The starting design is a 93-residue helical minibinder set against the Clp R domain of the chaperone ClpB from Rickettsia prowazekii.

The target sequence: IDKFTAHAKSVIANHQSLAIKNDHQQILPLHLLSSLLSEETGIIQALINNIGGNINLLKDQVQLELNKIPKIQVDGGGQIYYSAEDLKVLEKSSSIAKDSGDSFVTIERIFEALTYDNTIAGKILTNNGINSKKLATAILHLRKG

The starting binder: SMTLADSVIEIAELNVRRATKRLRRIEKIKDEAERKRKAAEAKRAVEEALAGFRRNVARLKEVMNLSEETQRKFKELAEQHEELARKFEELAQ

This is the structural model for those sequences.
């Protein structure tokens, strides 16, 4: 199951663009989290609110960490590639979707996948009370409504 | 529909386009010392991108079935990175 919804494709495209715009050498789970927090459907905000989290605080923490990443400043733009941990998150989102019986990989599964690893992005989420168990429950509630 | 392989391909294609443009600009640098220094920097950057790309391809091969077309595209992109690195090396000498 390697089929992403249109909204998930948009999130993935935007996180690539964020890394490129910031002159970062690697595309990271942090870029993915940033893209998810800014997505247009409102699903990610609703999940965060359901858990009792604060989306603006998360956005601020993500921005602080993005500002720490060294920029590659070369004429004509730097060379870039996916980090191993970012590919791992995207792979995990597909696995979670399959195990849950989803037909496509959705943005909420990408968000859920971020909570499984001890990356900077994952730590931001878990330190703010957003763990895999709470998020899986919140997704079930959202889909029943 | 987009796949993870498509995303990796898009990034590799961007790297090739950027390196190609950078090569053209470096070839026009009048000062020999500056041209050689810039070419050496560009060579290192392309080699790092190629190494990253190869790690990405290896991971994808582990976790998914890749079409023959996709595998040909990966090989083509790796070859393009290698050719650019050789051209930068020539300018750096």
């Amino acid at each position: 199951i390697d089929k992403f919804t249109a909204h998930a494709k948009s999130v993935i495209a935007n996180h690539q663009s964020l890394a490129i715009k910031n002159d970062h050498q690697q595309i990271l789970p942090l870029h993915l989290l940033s893209s998810l927090l800014s997505e247009e459907t409102g699903i990610i905000q609703a999940l965060i609110n359901n858990i009792g989290g604060n989306i603006n605080l998360l956005k601020d923490q993500v921005q602080l960490e993005l500002n720490k990443i060294p920029k590659i400043q070369v004429d004509g733009g730097g060379q870039i590639y996916y980090s191993a941990e970012d590919l791992k998150v995207l792979e995990k989102s597909s696995s979670i979707a399959k195990d849950s019986g989803d037909s496509f990989v959705t943005i909420e599964r990408i968000f859920e996948a971020l909570t499984y690893d001890n990356t900077i992005a994952g730590k931001i989420l878990t330190n703010n009370g957003i763990n895999s168990k709470k998020l899986a429950t919140a997704i079930l509630h959202l889909r029943k409504g | 529909s987009m796949t993870l392989a498509d995303s990796v391909i898009e990034i590799a294609e961007l790297n090739v386009r950027r390196a190609t443009k950078r090569l053209r600009r470096i070839e026009k640098i009048k000062d020999e010392a500056e041209r050689k220094r810039k070419a050496a920097e560009a060579k290192r950057a392309v080699e790092e991108a190629l190494a990253g790309f190869r790690r990405n391809v290896a991971r994808l091969k582990e976790v998914m079935n890749l079409s023959e077309e996709t595998q040909r595209k990966f090989k083509e992109l790796a070859e393009q990175h290698e050719e650019l690195a050789r051209k930068f090396e020539e300018l750096a000498q």

Every structure and outcome here comes from computation, and nothing has been measured at the bench.

The binder meets the target with its first two helices. Near its N-terminus, M2 rests on target K9 and I12. Along helix 1, S7, V8, I11 and L14 cover a patch formed by target Q16, I20, I27, I80 and Y82, while N15, R18, R22 and R25 follow the glycine-rich target loop from V74 to I80. From helix 2, N56 hydrogen-bonds to the backbone of target Y82, and R59 forms a salt bridge with target E91. Each variant is made from the best design so far, the incumbent, and judged against it.

What verdict would you give L4S for binding the target? Neutral; predicted binding is flat. Early in helix 1, the leucine lies against target L90, whereas the serine touches target I1 instead. Binder V8 picks up target L87, which may help offset the lost hydrophobic contact. The starting design remains the incumbent.

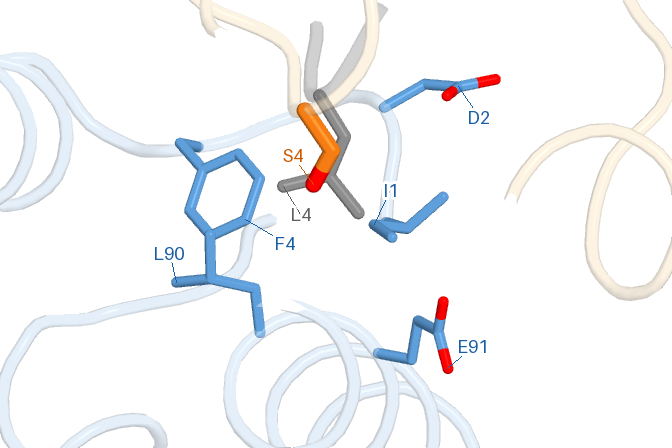
L4S is shown near target I1, L90 and E91, with the old side chain in gray, the new one in orange and target residues in blue. Each close-up shows one of several predicted models, with close polar atoms joined by dashes; the text follows the consensus of the predictions, so the two can differ.

If you tried N15L, what outcome would you anticipate? A decline in predicted binding, so N15 stays. This helix 1 asparagine makes hydrogen bonds with target Q79 and the backbone of I80. Leucine leans on target G78 and I80 but keeps neither bond, and binder R18 loses its hold on target G77 and G78. The exposed backbone of this loop probably needs a polar partner, a role that a hydrocarbon side chain cannot fill.

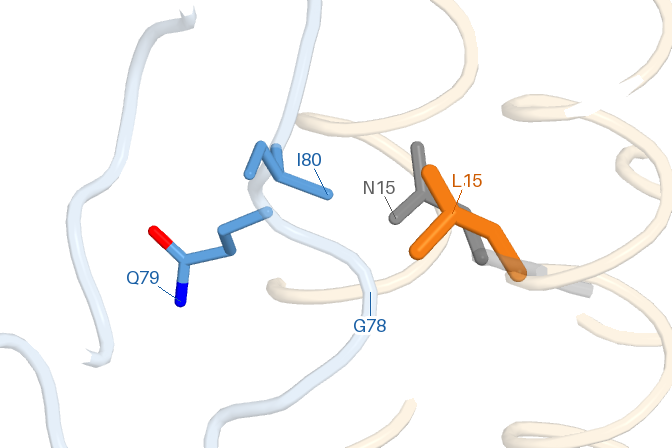
N15L is shown beside target G78, Q79 and I80.

Suppose a colleague thinks N56M binds more poorly than the incumbent; would you agree or disagree? The prediction agrees, and by a large margin. In helix 2, N56 bonds to the backbone of target Y82 and nestles against Y82 and L87. Methionine retains only the packing against Y82, and the whole binder shifts, with its L4 replacing its M2 on target K9 and I12. The short amide seems to fix the binder's position, and it is retained.

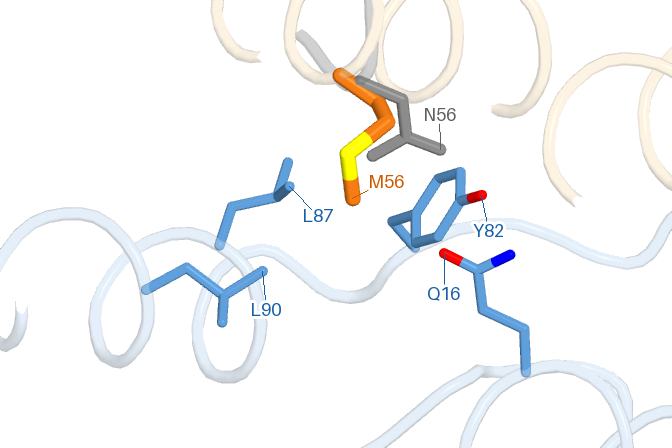
N56M is shown with target Q16, Y82, L87 and L90, the old binder laid onto the new pose.

Would E10Y help or hurt the interaction? Neither, really, in the model. Glutamate and tyrosine alike only graze target Q16 from helix 1, so the ring finds little to cover. Elsewhere, binder M2 gains a backbone hydrogen bond with target F4, while binder R59 loses its salt bridge. The incumbent stands.

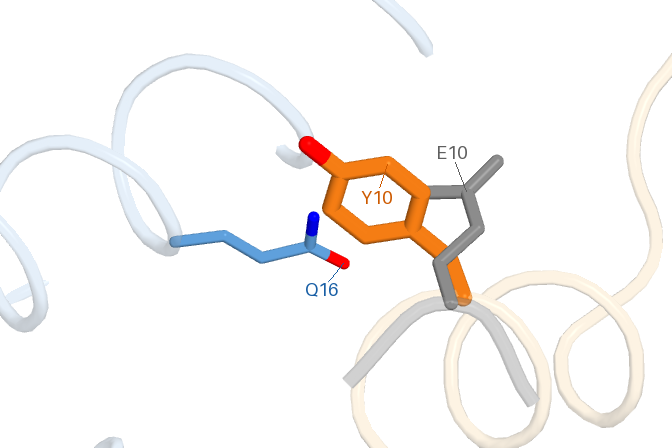
E10Y is shown next to target Q16.

Can you tell whether R55F improves or worsens binding? It is predicted to worsen it. The helix 2 arginine hardly reaches target Y81, and phenylalanine finds a contact with target A84. Binder N15, however, loses contacts with target Q79 and I80, so the local gain may come at the expense of the fit along the loop. The substitution is dropped.

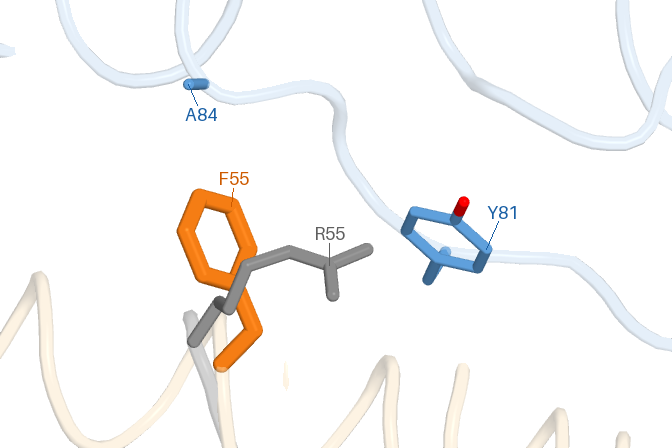
R55F is shown with target Y81 and A84.

What is your verdict on S1Y/M2F/I11M/R59N? Unfavourable; predicted binding falls steeply, and the set is discarded. The new N-terminal aromatic residues engage target D2, with F2 also reaching target K3 and F4. But M11 lacks the isoleucine's contact with target Y82, N59 gives up the salt bridge to target E91, and binder S7 loses its bond to target Q16. Since the substitutions arrive together, none can be blamed alone.

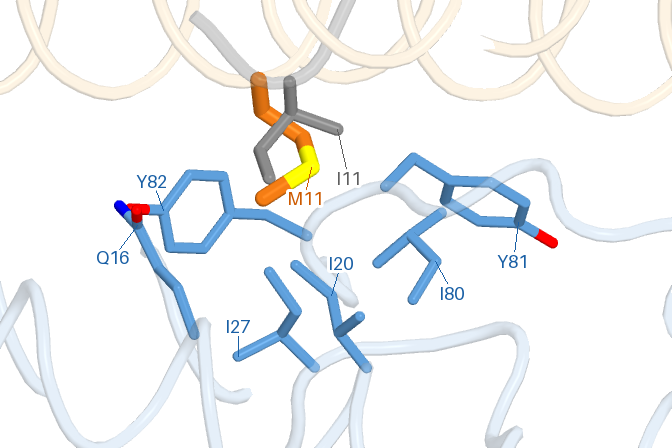
I11M is shown among target Q16, I27, I80 and Y82.

What would you anticipate from G52L? A decline in computed binding. The helix 2 glycine sits just within reach of target Y81, and leucine makes proper contact with that ring. Despite some gains elsewhere, binder S7 loses its bond to target Q16, and binder N15 loosens on target Q79 and I80. Added bulk here may disturb how helix 1 is seated, and glycine stays.

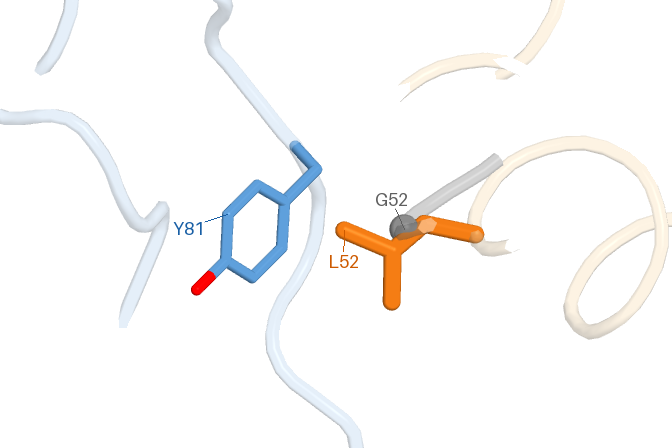
G52L is shown beside target Y81.

Suppose a colleague thinks M2Y binds more poorly than the incumbent; is that so? No, it is predicted to bind more strongly. In the N-terminal loop, tyrosine keeps methionine's contacts with target K9 and I12, adds packing against target F4, and pairs its backbone with that of F4. Farther away, binder R22 and K38 form polar contacts with target D75. The gain may reflect these changes together more than the ring itself. M2Y becomes the incumbent.

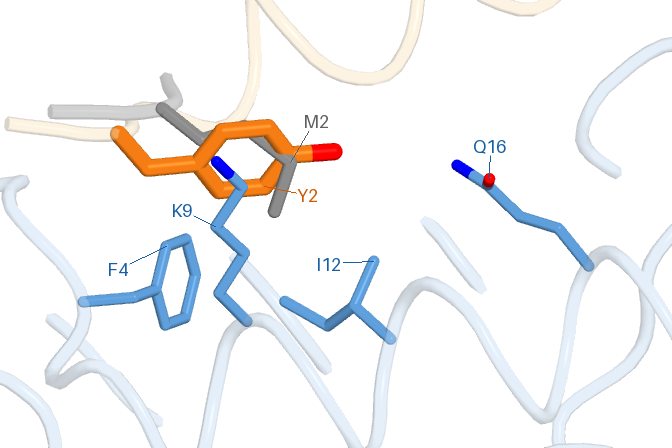
M2Y is shown with target F4, K9, I12 and Q16.

Would L14F help or hurt? It helps predicted binding slightly. The helix 1 leucine touches target I20, while phenylalanine spans both I20 and I80, and binder R18 adds a bond to the backbone of target G76. A broader nonpolar face plausibly suits these isoleucines. L14F is carried forward with M2Y.

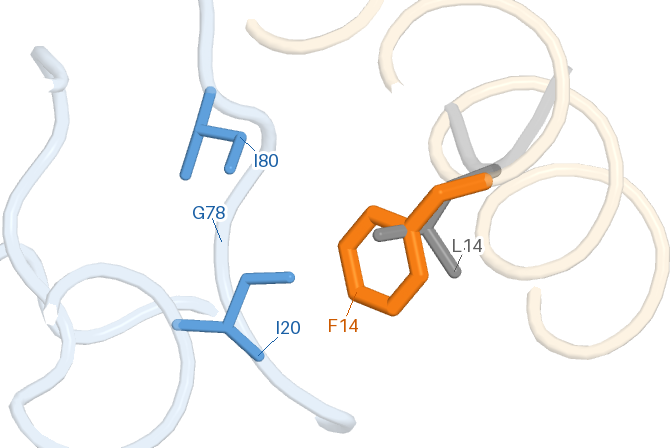
L14F is shown against target I20, G78 and I80.

Does A45L/R59F/M64R/E79D improve or worsen binding? It improves it slightly in the prediction. In helix 2, A45 only skims target Q79, whereas L45 reaches target V74. F59 keeps the arginine's packing against target L87 and E91 but forfeits its salt bridge. In the following loop, R64 supplies a bridge to that same glutamate, bonds to target S94 and preserves methionine's contact with target D2. Binder position 79, in helix 3, makes no lasting contact either way. The credit cannot be divided, and the whole set joins the incumbent.

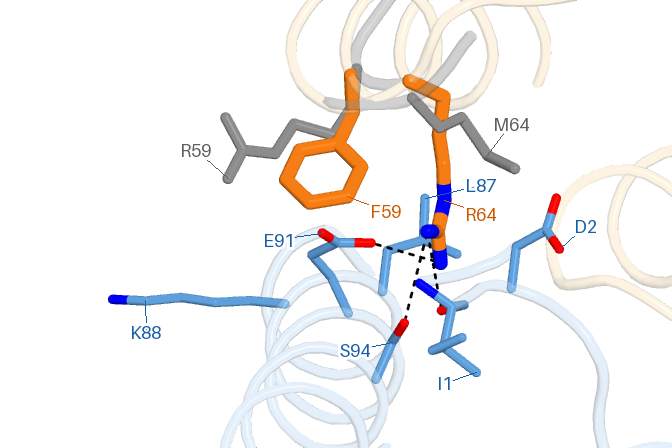
R59F and M64R are shown with target D2, L87, E91 and S94.

What verdict would you give I11G? Neutral; modelled binding is about level. The isoleucine touches target Q16, I27, I80 and Y82, while glycine merely brushes Q16 and I80. Binder S7 and N15 add hydrogen bonds, but the contacts do not really explain why losing so much packing costs so little. The incumbent keeps I11.

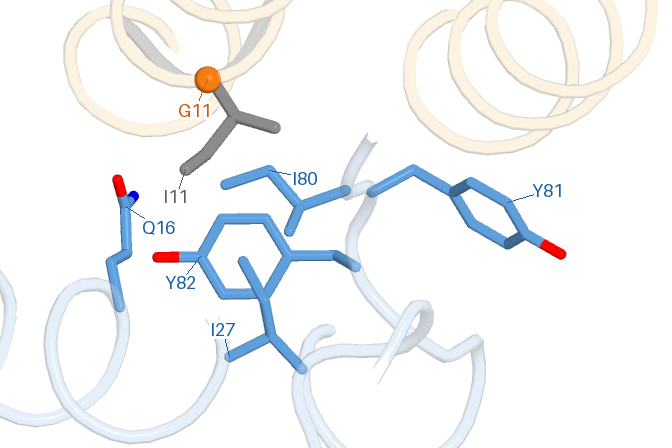
I11G is shown among target Q16, I27, I80 and Y82.

If you tried R22S, what would you expect? Essentially no change in predicted binding. From helix 1, the arginine bonds to target Q79 and to the backbone of target D75, G76 and G77, and serine keeps none of this. Bonds between a flexible side chain and a flexible loop may be worth little, or new packing by binder L45 and V46 may compensate. R22 remains.

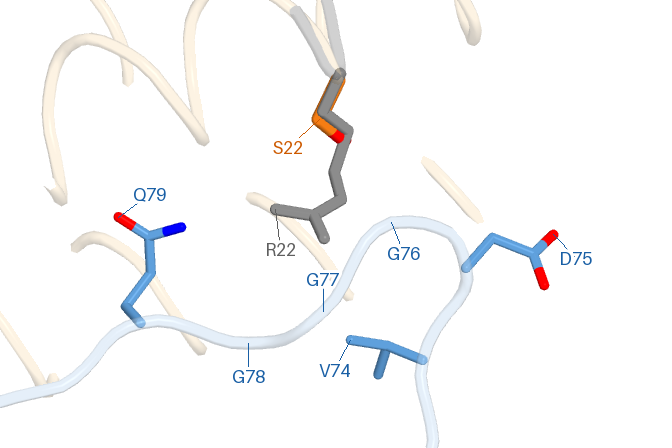
R22S is shown along the target loop from V74 to Q79.

A colleague expects S7Y to bind more poorly than the incumbent; what is your opinion? The prediction finds binding comparable. In helix 1, serine hydrogen-bonds to target Q16 and Y82, whereas tyrosine lies against target F4, I12 and Y82 without those bonds. Binder Y2 meanwhile lets go of F4, suggesting that the rings compete for one patch. The incumbent is unchanged.

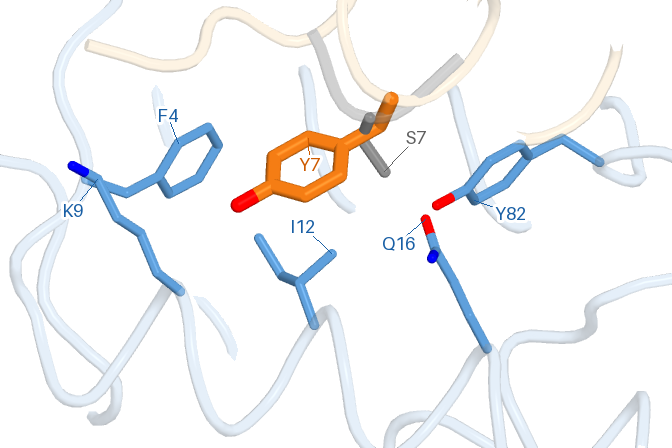
S7Y is shown with target F4, I12, Q16 and Y82.

Would Y2M help or hurt the interaction? Neither, as computed, so Y2 stays. Restoring methionine gives up packing against target F4 and I12 but preserves the contact with K9 and the backbone pairing with F4. The tyrosine's earlier advantage thus appears to depend on context, perhaps because the substitutions adopted since then help hold the binder in place.

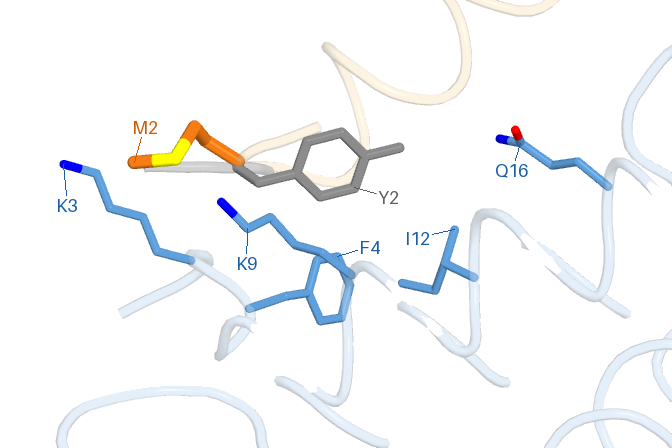
Y2M is shown near target K3, F4, K9 and I12.

Can you say whether A19M improves or worsens binding? Neither; the prediction looks neutral. The helix 1 alanine scarcely meets target Q79, and methionine settles against it. Binder N15 and R22 each lose a hydrogen bond to that glutamine, so packing may simply be replacing polar contact. The substitution is not kept.

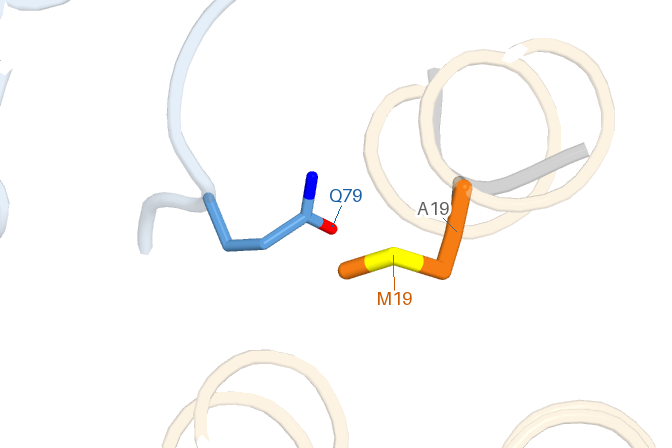
A19M is shown beside target Q79.

What is your verdict on S7F/R18K/R25V/R64K? Unfavourable; predicted binding goes down. F7 trades serine's hydrogen bonds for packing across target F4, K9, I12 and Y82, while binder Y2 loses F4 and I12. K18 keeps the arginine's bond to target G76 but not to G78, V25 abandons a faint contact with that loop, and K64 retains the contacts of R64 while adding a salt bridge to target D2. Since a ring at position 7 is tolerated in S7Y, the cause may lie elsewhere or in the combination. The incumbent holds.

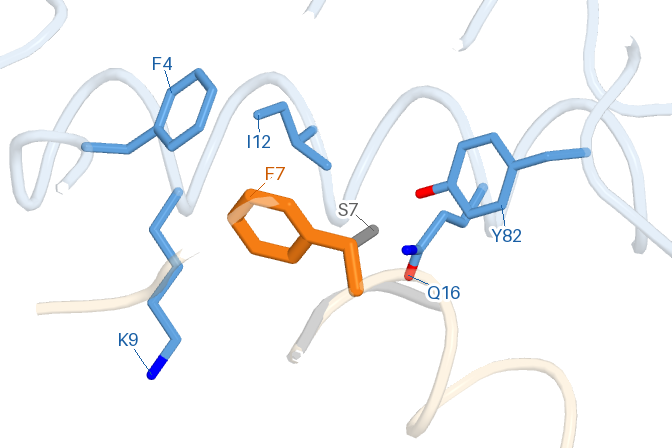
S7F is shown with target F4, K9, I12, Q16 and Y82.

The best design overall is therefore M2Y/L14F/A45L/R59F/M64R/E79D, predicted to bind far better than the start, with a confidently modelled interface.

Its sequence: SYTLADSVIEIAEFNVRRATKRLRRIEKIKDEAERKRKAAEAKRLVEEALAGFRRNVAFLKEVRNLSEETQRKFKELADQHEELARKFEELAQ

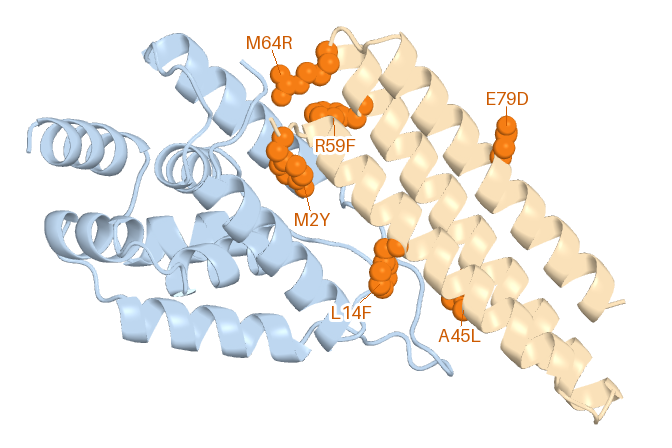
The final complex is shown with the target in pale blue, the binder in pale orange and the side chains that differ from the start as orange spheres.

What, then, does this target want from a binder? The predictions most clearly favour short polar side chains where the target exposes its backbone: binder N56 at target Y82, and binder N15 at target Q79 and I80. They slightly favour an aromatic ring at binder position 14, across target I20 and I80. At position 2 they favour tyrosine against target F4, K9 and I12, although methionine does about as well in the final setting. As a group, they also modestly favour nonpolar side chains at binder positions 45 and 59, facing target V74 and L87, with arginine at 64 facing target E91 and S94.

The predictions argue against hydrophobic replacements for either asparagine, against leucine at binder position 52 and against phenylalanine at 55. They show no benefit from a ring at position 7, where serine suffices, and they tolerate small residues at 11 and 22, however well connected those positions look. On this surface, they favour added packing chiefly where the hydrogen bonds made by binder N15 and N56 survive.